The target is a bacterial putative pterin-4-alpha-carbinolamine dehydratase.

Target sequence (residues cited without a prefix): MLKIWSKKQVERKKLTSEEIEHGLGEVTGWESQDDHLKKKFTFSDFAESLAFINKIGDISEASDHHPDITFGWGYAEIAITTHDKGGITAKDFELAGKIDSITAD

Starting antibody Fv (heavy chain H: and light chain L:, each numbered sequentially): VH: QVQLVQSGAEVKKPGSSVKVSCKASGYFLIFLRINWVRQAPGQGLEYLGIIQFYWGYANYNEKFKGRVTITADKSTSTAYMELSSLRSEDTAVYYCARFNFSTKPSPHDDDVWGQGTMVTVSS VL: DVVMTQSPLSLPVTLGQPASISCRSSQSFLRSYGSNLLYWFQQRPGQSPRRLIYQVSNRASGVPDRFSGSGSGTDFTLKISRVEAEDVGVYYCMQAVHFPITFGQGTKLEIK

Here is the predicted structure of the unmutated complex.
Amino acid sequence: MLKIWSKKQVERKKLTSEEIEHGLGEVTGWESQDDHLKKKFTFSDFAESLAFINKIGDISEASDHHPDITFGWGYAEIAITTHDKGGITAKDFELAGKIDSITAD
Amino acid sequence: QVQLVQSGAEVKKPGSSVKVSCKASGYFLIFLRINWVRQAPGQGLEYLGIIQFYWGYANYNEKFKGRVTITADKSTSTAYMELSSLRSEDTAVYYCARFNFSTKPSPHDDDVWGQGTMVTVSS
Amino acid sequence: DVVMTQSPLSLPVTLGQPASISCRSSQSFLRSYGSNLLYWFQQRPGQSPRRLIYQVSNRASGVPDRFSGSGSGTDFTLKISRVEAEDVGVYYCMQAVHFPITFGQGTKLEIK
């Protein structure tokens, strides 16, 4: 009997270190640290940081997948994980890729 | 190891369209992004756009938006780039490529380029 | 779009001599996310491009140590300490700091 995998099972599977290494090549400038995908963004001032994290907010709500965000004057630090899986999944990489597509204003 | 194999050369008339295929193998498709780049004879490299293979989300160089469509078919592991309203200036070799943008790439996980597809637009 | 400008566009070099290729961006990358996403590619005659340098200064696997990259902000440089016959080809810088990806015009390295 053939094993049938759902789209959700593939997308929400906790990734191995090897799979994460491959995935990091497919997003721009992200790192894996403490079971999170992490990237720091820098800006000229606070207004740019705030505008950026609001765009992330819109993407996250549309995707129903949410990062941890720390931001301030001239920076935003983004951390993405799948909490109920205790690690990084393909959904985290999907969100990271969408964040990479944000055009800075 | 990822391999990208493209469709064969094409000769097209001005005003028509071309659809170039790029078959991916040896790769975990859920991560894969395919970039499309072209090179006119004796000229430099020009970027067309990108697709996230599994999710199907594409982004285009605004220069080509409205004429280029990039898609992926997960069942055949194949990405497609279609360029419409062809002109003689569109004569080029068209490449699909996977770029590794990791901050610490493995020594064995380099960029992968397809072999290129020559598209000739002539009357 | 970020415009990448290479200099020179033609580079005739005597075997065993050094070569240097400049790449200048129309925007500074100093305050951009992924500010080091600048790459150098080599395209030998009749071949697809191959990556030489990733993230400004790191040699890709299998690239001889005679190749080095440096720079920041708007100004980036590829150096070849001693040119060999196999180095003939066209060299491109590429930026991935901002979408879309853009390339320099290319520098044709020839043996004179």
């Amino acid at each position: 009997m053939l094993k049938i995998w759902s789209k959700k099972q593939v997308e929400r599977k906790k990734l191995t270190s090897e799979e994460i290494e491959h995935g990091l090549g497919e997003v721009t400038g992200w790192e894996s640290q403490d079971d999170h995908l992490k990237k720091k963004f820098t800006f000229s001032d606070f207004a740019e940081s705030l505008a950026f994290i609001n765009k992330i907010g819109d993407i996250s709500e549309a995707s129903d997948h949410h990062p941890d965000i720390t931001f301030g004057w001239g920076y935003a630090e983004i951390a993405i994980t799948t909490h109920d899986k205790g690690g990084i999944t393909a959904k985290d990489f999907e969100l990271a890729g969408k964040i990479d597509s944000i055009t800075a204003d | 190891q990822v391999q990208l194999v493209q469709s064969g050369a094409e000769v097209k008339k001005p005003g028509s369209s071309v659809k170039v295929s790029c078959k991916a193998s040896g790769y975990f498709l859920i991560f894969l992004r395919i970039n499309w780049v072209r090179q006119a004879p004796g000229q430099g490299l020009e970027y067309l756009g990108i697709i996230q293979f599994y999710w199907g989300y594409a982004n285009y160089n605004e220069k080509f938006k409205g004429r280029v469509t990039i898609t992926a078919d997960k069942s055949t592991s194949t990405a497609y780039m279609e360029l419409s309203s062809l002109r003689s200036e569109d004569t080029a070799v068209y490449y699909c490529a996977r770029f590794n943008f990791s901050t610490k790439p493995s020594p064995h996980d380099d960029d992968v380029w397809g072999q290129g597809t020559m598209v000739t637009v002539s009357s | 779009d970020v415009v990448m400008t290479q200099s020179p566009l033609s580079l005739p070099v005597t075997l065993g001599q050094p070569a240097s290729i400049s790449c200048r961006s129309s925007q500074s990358f100093l305050r951009s996310y992924g500010s080091n996403l600048l790459y150098w590619f080599q395209q030998r005659p009749g071949q697809s491009p191959r990556r030489l340098i990733y993230q400004v200064s790191n040699r890709a696997s299998g690239v001889p140590d005679r190749f080095s990259g440096s720079g920041s902000g708007t100004d980036f440089t590829l150096k070849i300490s001693r040119v060999e016959a196999e180095d003939v080809g066209v060299y491109y810088c590429m930026q991935a700091v901002h979408f879309p990806i853009t390339f320099g015009q290319g520098t044709k390295l020839e043996i004179k």

All structures and binding effects here are computed predictions, and experiments might show otherwise.

## Design 1

The starting antibody is the first reference. Its H:T103 lies against G29, and H:S106, also in CDR-H3, grazes E21. What does H:T103I/H:S106T do?

The pair is predicted to be helpful and becomes the reference. H:I103 reaches W30 as well as G29, while H:T106 still only grazes E21. Elsewhere, H:R33 gains a salt bridge to D100, and H:Y57 meets G97 and hydrogen bonds to the E94 backbone. Isoleucine's larger nonpolar surface may contribute, but neither change is tested alone.

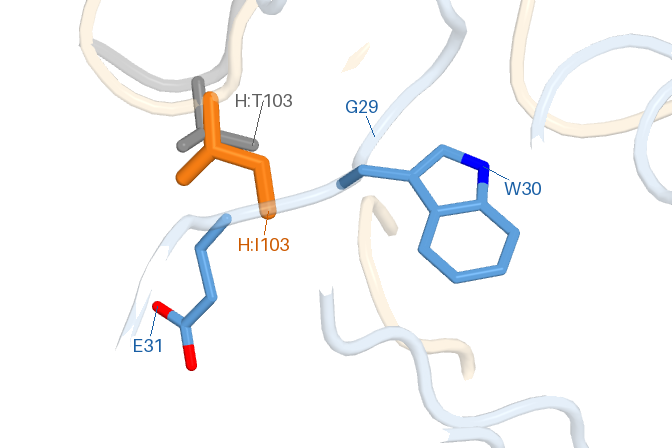
H:T103I beside G29, W30 and E31, with the old side chain gray, the new one orange and target residues blue. In every panel, a dashed line is a polar contact in that particular model; the description keeps to bonds found in a majority of the models.

## Design 2

H:W55 in CDR-H2 rests against the helical residues E11, A90 and E94. How does H:W55L fare?

It is expected to reduce affinity greatly, so the reference stands. Leucine keeps only E94, and the hydrogen bonds from H:Y54 to E11 and H:R33 to T28 disappear. It is probably too small to span the surface that the indole covers.

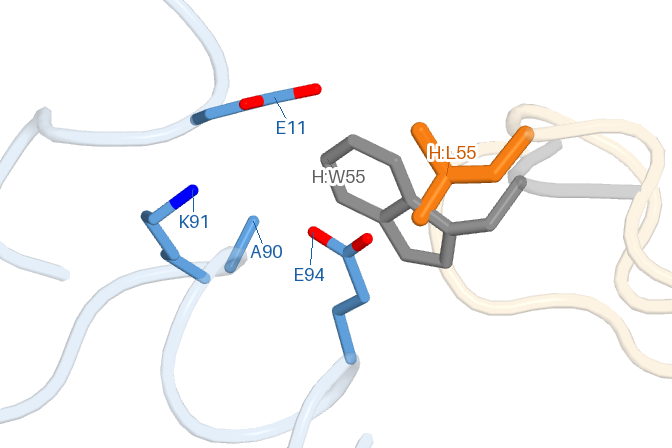
H:W55L with E11, A90, K91 and E94.

## Design 3

In CDR-H3, H:F101 touches T28 and makes backbone hydrogen bonds with G25 and G29. What follows from adding a hydroxyl through H:F101Y?

The change is predicted to be harmful and is dropped. Tyrosine keeps those interactions and adds contact with E26 and V27, so the contacts do not explain the loss. One possibility is the cost of partly burying the hydroxyl.

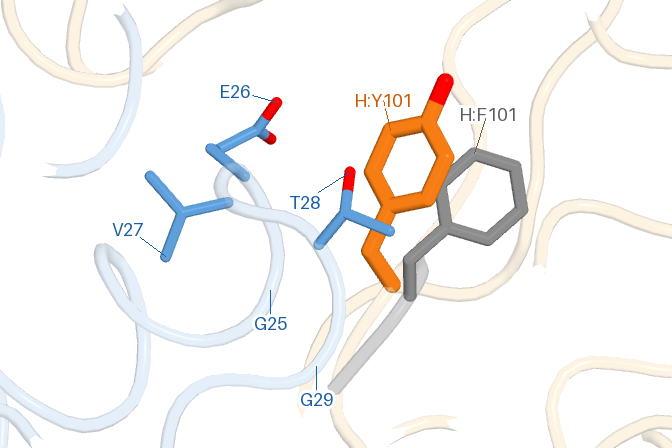
H:F101Y along the target stretch from G25 to G29.

## Design 4

H:W55H puts a smaller, more polar ring where tryptophan meets E11, A90 and E94. What is the effect?

A large reduction in affinity is expected, and tryptophan stays. Histidine hydrogen bonds to E94 but loses E11 and A90, and H:Y54 again loses its bond to E11. One polar interaction seems a poor substitute for broad coverage.

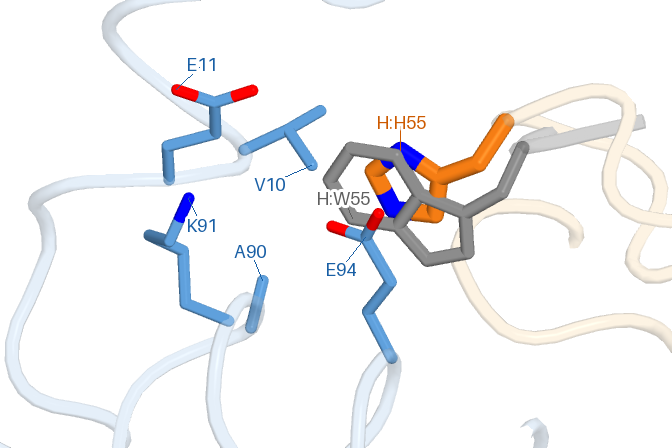
H:W55H among V10, E11, A90, K91 and E94.

## Design 5

L:R31 in CDR-L1 only brushes T42, on a target strand. Does L:R31H matter?

It is predicted to be harmless but no improvement, leaving the reference unchanged. Histidine settles against T42 with a backbone hydrogen bond and L:F99 reaches S101, while H:R33 loses packing against E26 and V27. These shifts may cancel, or each may count for little.

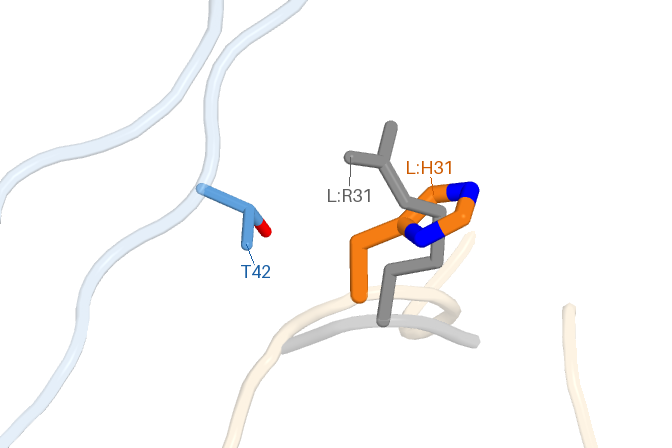
L:R31H next to T42.

## Design 6

H:H108 in CDR-H3 has no consistent contact with the target. What comes of H:H108E?

The change is expected to enhance affinity and joins the reference. Glutamate makes no steady contact either, but other residues shift. H:Q52 takes over from H:Y57 at G97 and the E94 backbone, H:N100 meets G25, and H:R33 loses a backbone hydrogen bond to E26. An indirect effect on loop shape or charge is plausible, though no direct contact explains the gain.

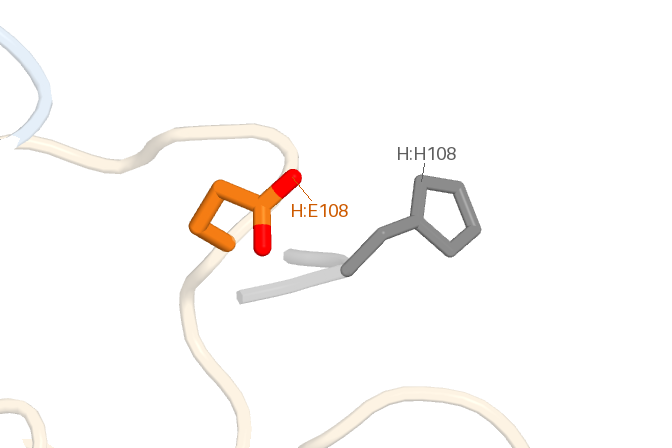
H:H108E, with the old binder laid onto the new pose and no target residue near enough to draw.

## Design 7

L:R31L replaces the arginine skimming T42 with a nonpolar side chain. How does the model respond?

Affinity is expected to stay about the same, and the change is not kept. Leucine also just skims T42, and H:N100 loses G25. With arginine, histidine and leucine performing alike, this side chain appears to contribute little.

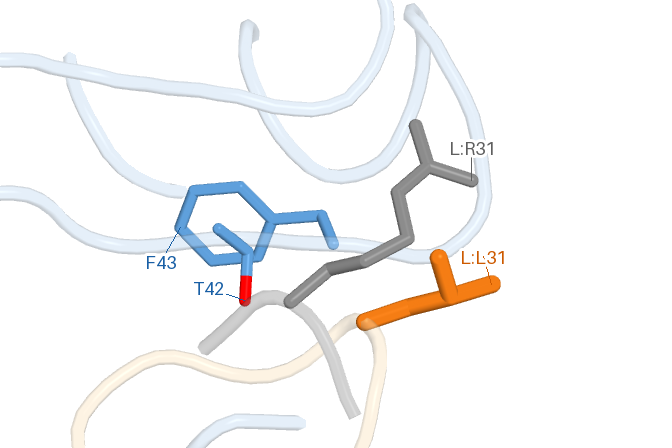
L:R31L near T42 and F43, with the old binder laid onto the new pose.

## Design 8

In CDR-L1, L:L30 has no stable target contact, while L:Y33 lies against K39 and K40. What does L:L30I/L:Y33R bring?

The pair is predicted to be harmless, with no gain, so the reference holds. H:F28 picks up E18, L:I30 still lacks a steady partner, and L:R33 keeps K40, loses K39 and forms a salt bridge with E31. That bridge may merely repay the lost aromatic packing, though the two changes are not separated.

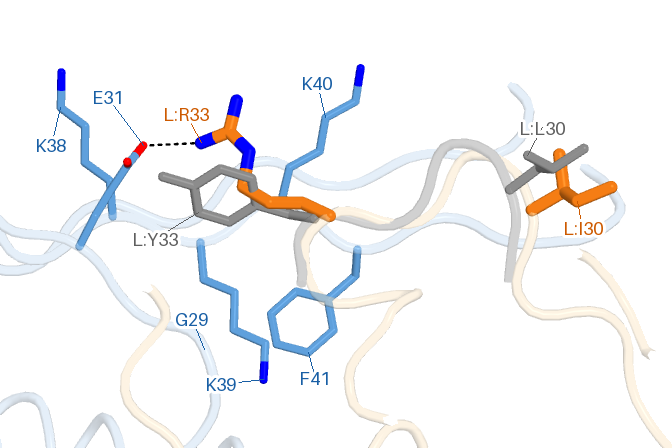
L:L30I/L:Y33R with G29, E31 and K38 to F41.

## Design 9

H:Q52 in CDR-H2 touches E94 and G97 and hydrogen bonds to the E94 backbone. What happens with H:Q52T?

This change is predicted to be very harmful and is discarded. Threonine has no lasting target contact, and the bonds from H:R33 to T28 and H:Y54 to E11 are lost. It is probably too short to reach the helix.

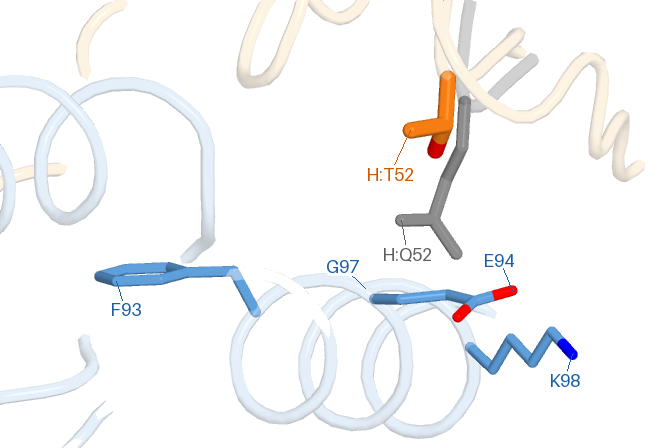
H:Q52T facing F93, E94, G97 and K98.

## Design 10

H:F31 in CDR-H1 sits among L15, E19, H22, G23, E26, A90 and F93. How does H:F31N compare?

It is expected to reduce affinity sharply, so phenylalanine remains. Asparagine touches only G23. The ring apparently fills a partly hydrophobic pocket between helices, which a small polar amide leaves largely empty.

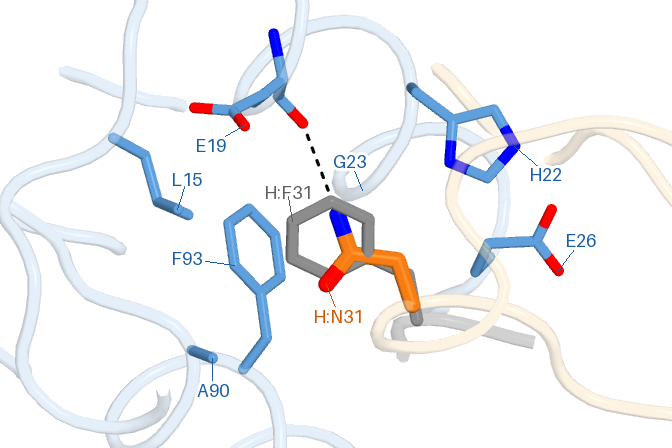
H:F31N amid L15, E19, H22, G23, E26, A90 and F93.

## Design 11

H:N59 in CDR-H2 rests against S101. What results from the longer, charged side chain of H:N59K?

Lysine is predicted to be strongly harmful and is not adopted. It hydrogen bonds to the S101 backbone, but H:R33 loses its salt bridge to D100, and H:Q52 loses G97 and its bond to E94. Accommodating lysine may disturb interactions worth more than the one it adds.

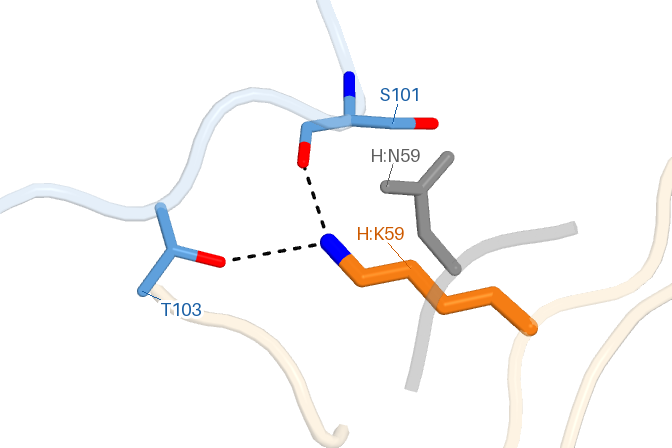
H:N59K beside the target's S101 and T103.

## Design 12

H:Y57 in CDR-H2 leans on K98. Where does H:Y57R leave the design?

Affinity is expected to fall steeply, and the reference keeps tyrosine. Arginine touches G97 and K98, but H:Q52 loses G97 and its E94 hydrogen bond, and H:Y54 loses its bond to E11. Arginine may displace its neighbours, and its charge probably sits poorly beside K98.

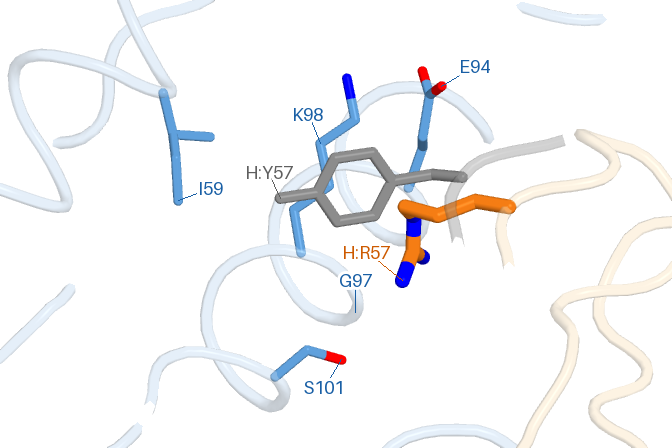
H:Y57R with I59, E94, G97, K98 and S101.

## Design 13

In the current reference, H:W55 covers E11, A90, K91 and E94. How does H:W55R suit this surface?

It is predicted to be very harmful and is set aside. Arginine forms a salt bridge with E94 but gives up the other packing and comes close to the positive K7 and K91. H:I30 also loses A90. Repulsion probably compounds the lost coverage seen with leucine and histidine.

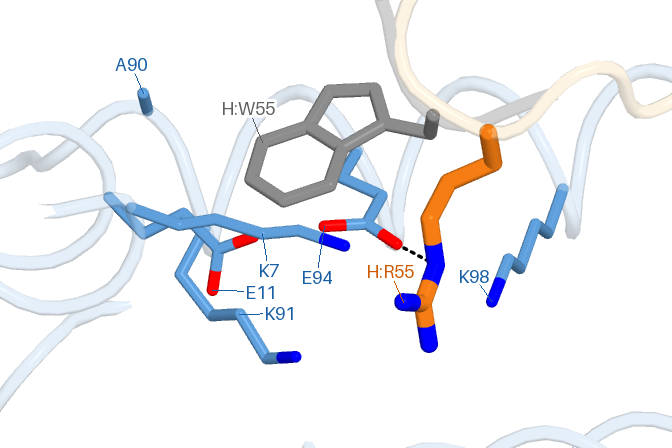
H:W55R among K7, E11, A90, K91, E94 and K98.

## Design 14

H:Q52Y places an aromatic ring where glutamine meets E94 and G97. What is the result?

A large loss of affinity is expected, so the reference stands. Tyrosine touches G97 and bonds to its backbone but gives up E94, while H:F31 loses H22. The rigid ring may be too bulky to lie along the helix as glutamine does.

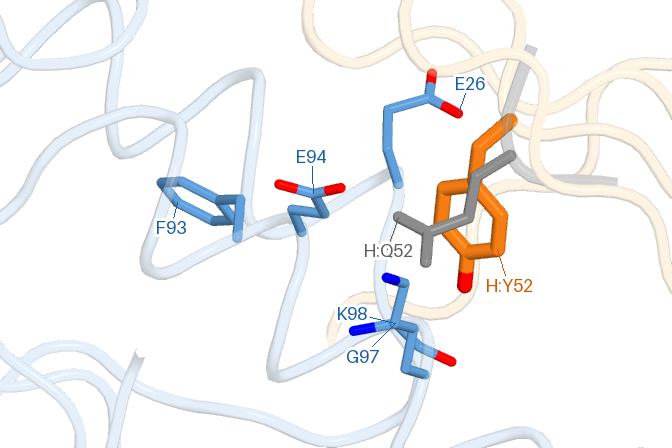
H:Q52Y near E26, F93, E94, G97 and K98.

## Design 15

H:W55 spans E11, A90, K91 and E94, and H:R98 in CDR-H3 forms a salt bridge with E26. What does H:W55N/H:R98H do?

Together the changes are predicted to be highly harmful, and neither is kept. H:N55 only grazes E94 and K98, while H:H98 still touches E26, with a hydrogen bond replacing the salt bridge. Several CDR-H1 contacts also vanish. Losing tryptophan could be enough, given the other H:W55 variants, so the cost of H:R98H is unknown.

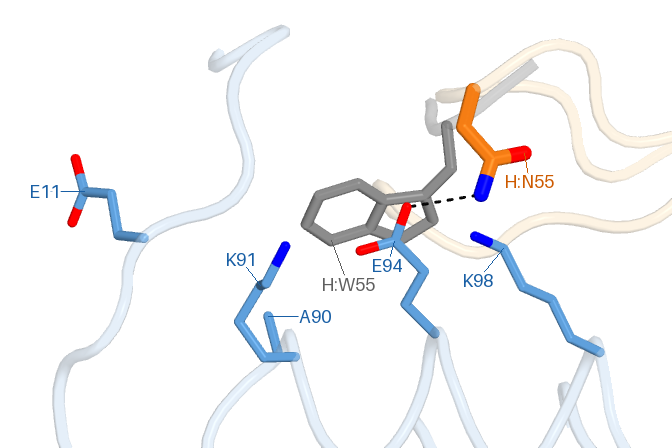
H:W55N with E11, A90, K91, E94 and K98.

## Design 16

H:F31 occupies the pocket that includes L15, A90 and F93, and H:R98 pairs with E26. How does H:F31L/H:R98Y fare?

The pair is expected to reduce affinity greatly and is dropped. The model cannot place this antibody reliably, so no new contacts can be read. Poorer pocket filling and loss of the positive charge are both plausible causes, but they cannot be separated.

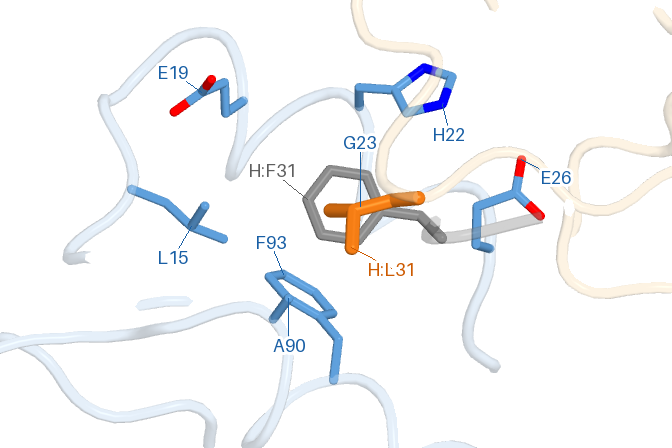
H:F31L with L15, E19, H22, G23, E26, A90 and F93.

## Design 17

H:Q52 contacts E94 and G97 and hydrogen bonds to the E94 backbone. What follows from the nonpolar replacement H:Q52L?

It is predicted to be helpful and becomes the reference. Leucine gives up the hydrogen bond but lies against E94, G97 and K98. H:N59 gains a bond to the S101 backbone, and L:F99 reaches I102. Alongside threonine and tyrosine, this suggests that a medium-sized side chain fitting the helix matters more here than hydrogen bonding.

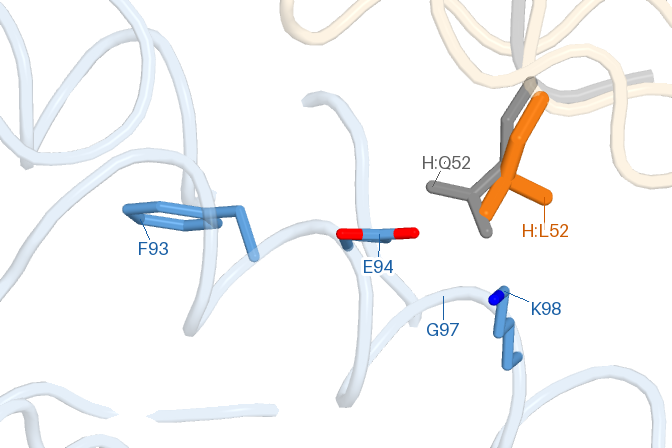
H:Q52L facing F93, E94, G97 and K98.

## What the predictions favor

Design 17 is the best overall. It carries H:Q52L/H:T103I/H:S106T/H:H108E, has a confidently modelled interface, and is predicted to bind far better than the start.

Its sequence: VH: QVQLVQSGAEVKKPGSSVKVSCKASGYFLIFLRINWVRQAPGQGLEYLGIILFYWGYANYNEKFKGRVTITADKSTSTAYMELSSLRSEDTAVYYCARFNFSIKPTPEDDDVWGQGTMVTVSS VL: DVVMTQSPLSLPVTLGQPASISCRSSQSFLRSYGSNLLYWFQQRPGQSPRRLIYQVSNRASGVPDRFSGSGSGTDFTLKISRVEAEDVGVYYCMQAVHFPITFGQGTKLEIK

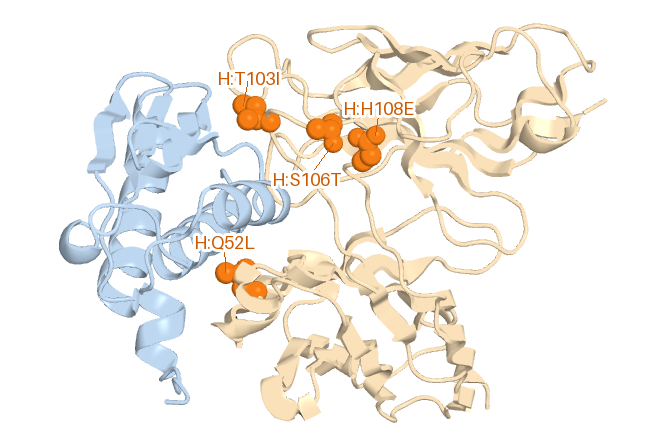
The whole final complex, with the target pale blue, the binder pale orange and side chains that differ from the start as orange spheres.

The predictions favor an interface carried by the heavy chain. Its clearest anchors are aromatic: phenylalanine at H:31 in the pocket by L15, A90 and F93, and tryptophan at H:55 across E11, A90, K91 and E94. Along the helix from E94 to S101, they favor leucine at H:52, tyrosine over arginine at H:57, and asparagine over lysine at H:59.

Polar contacts accompany this packing: H:R33 with T28 and D100, H:Y54 with E11, and H:R98 with E26. They look worth preserving, though none of these antibody residues is changed alone. In CDR-H3, the model prefers phenylalanine to tyrosine at H:101, and favors H:I103 with H:T106, plus glutamate at H:108. The tested CDR-L1 positions tolerate change without benefit.

The predictions argue against shrinking the aromatic anchors, putting a short or bulky residue at H:52, or adding positive charge at H:55, H:57 or H:59. A new hydrogen bond or salt bridge is not expected to help when it costs the packing around it.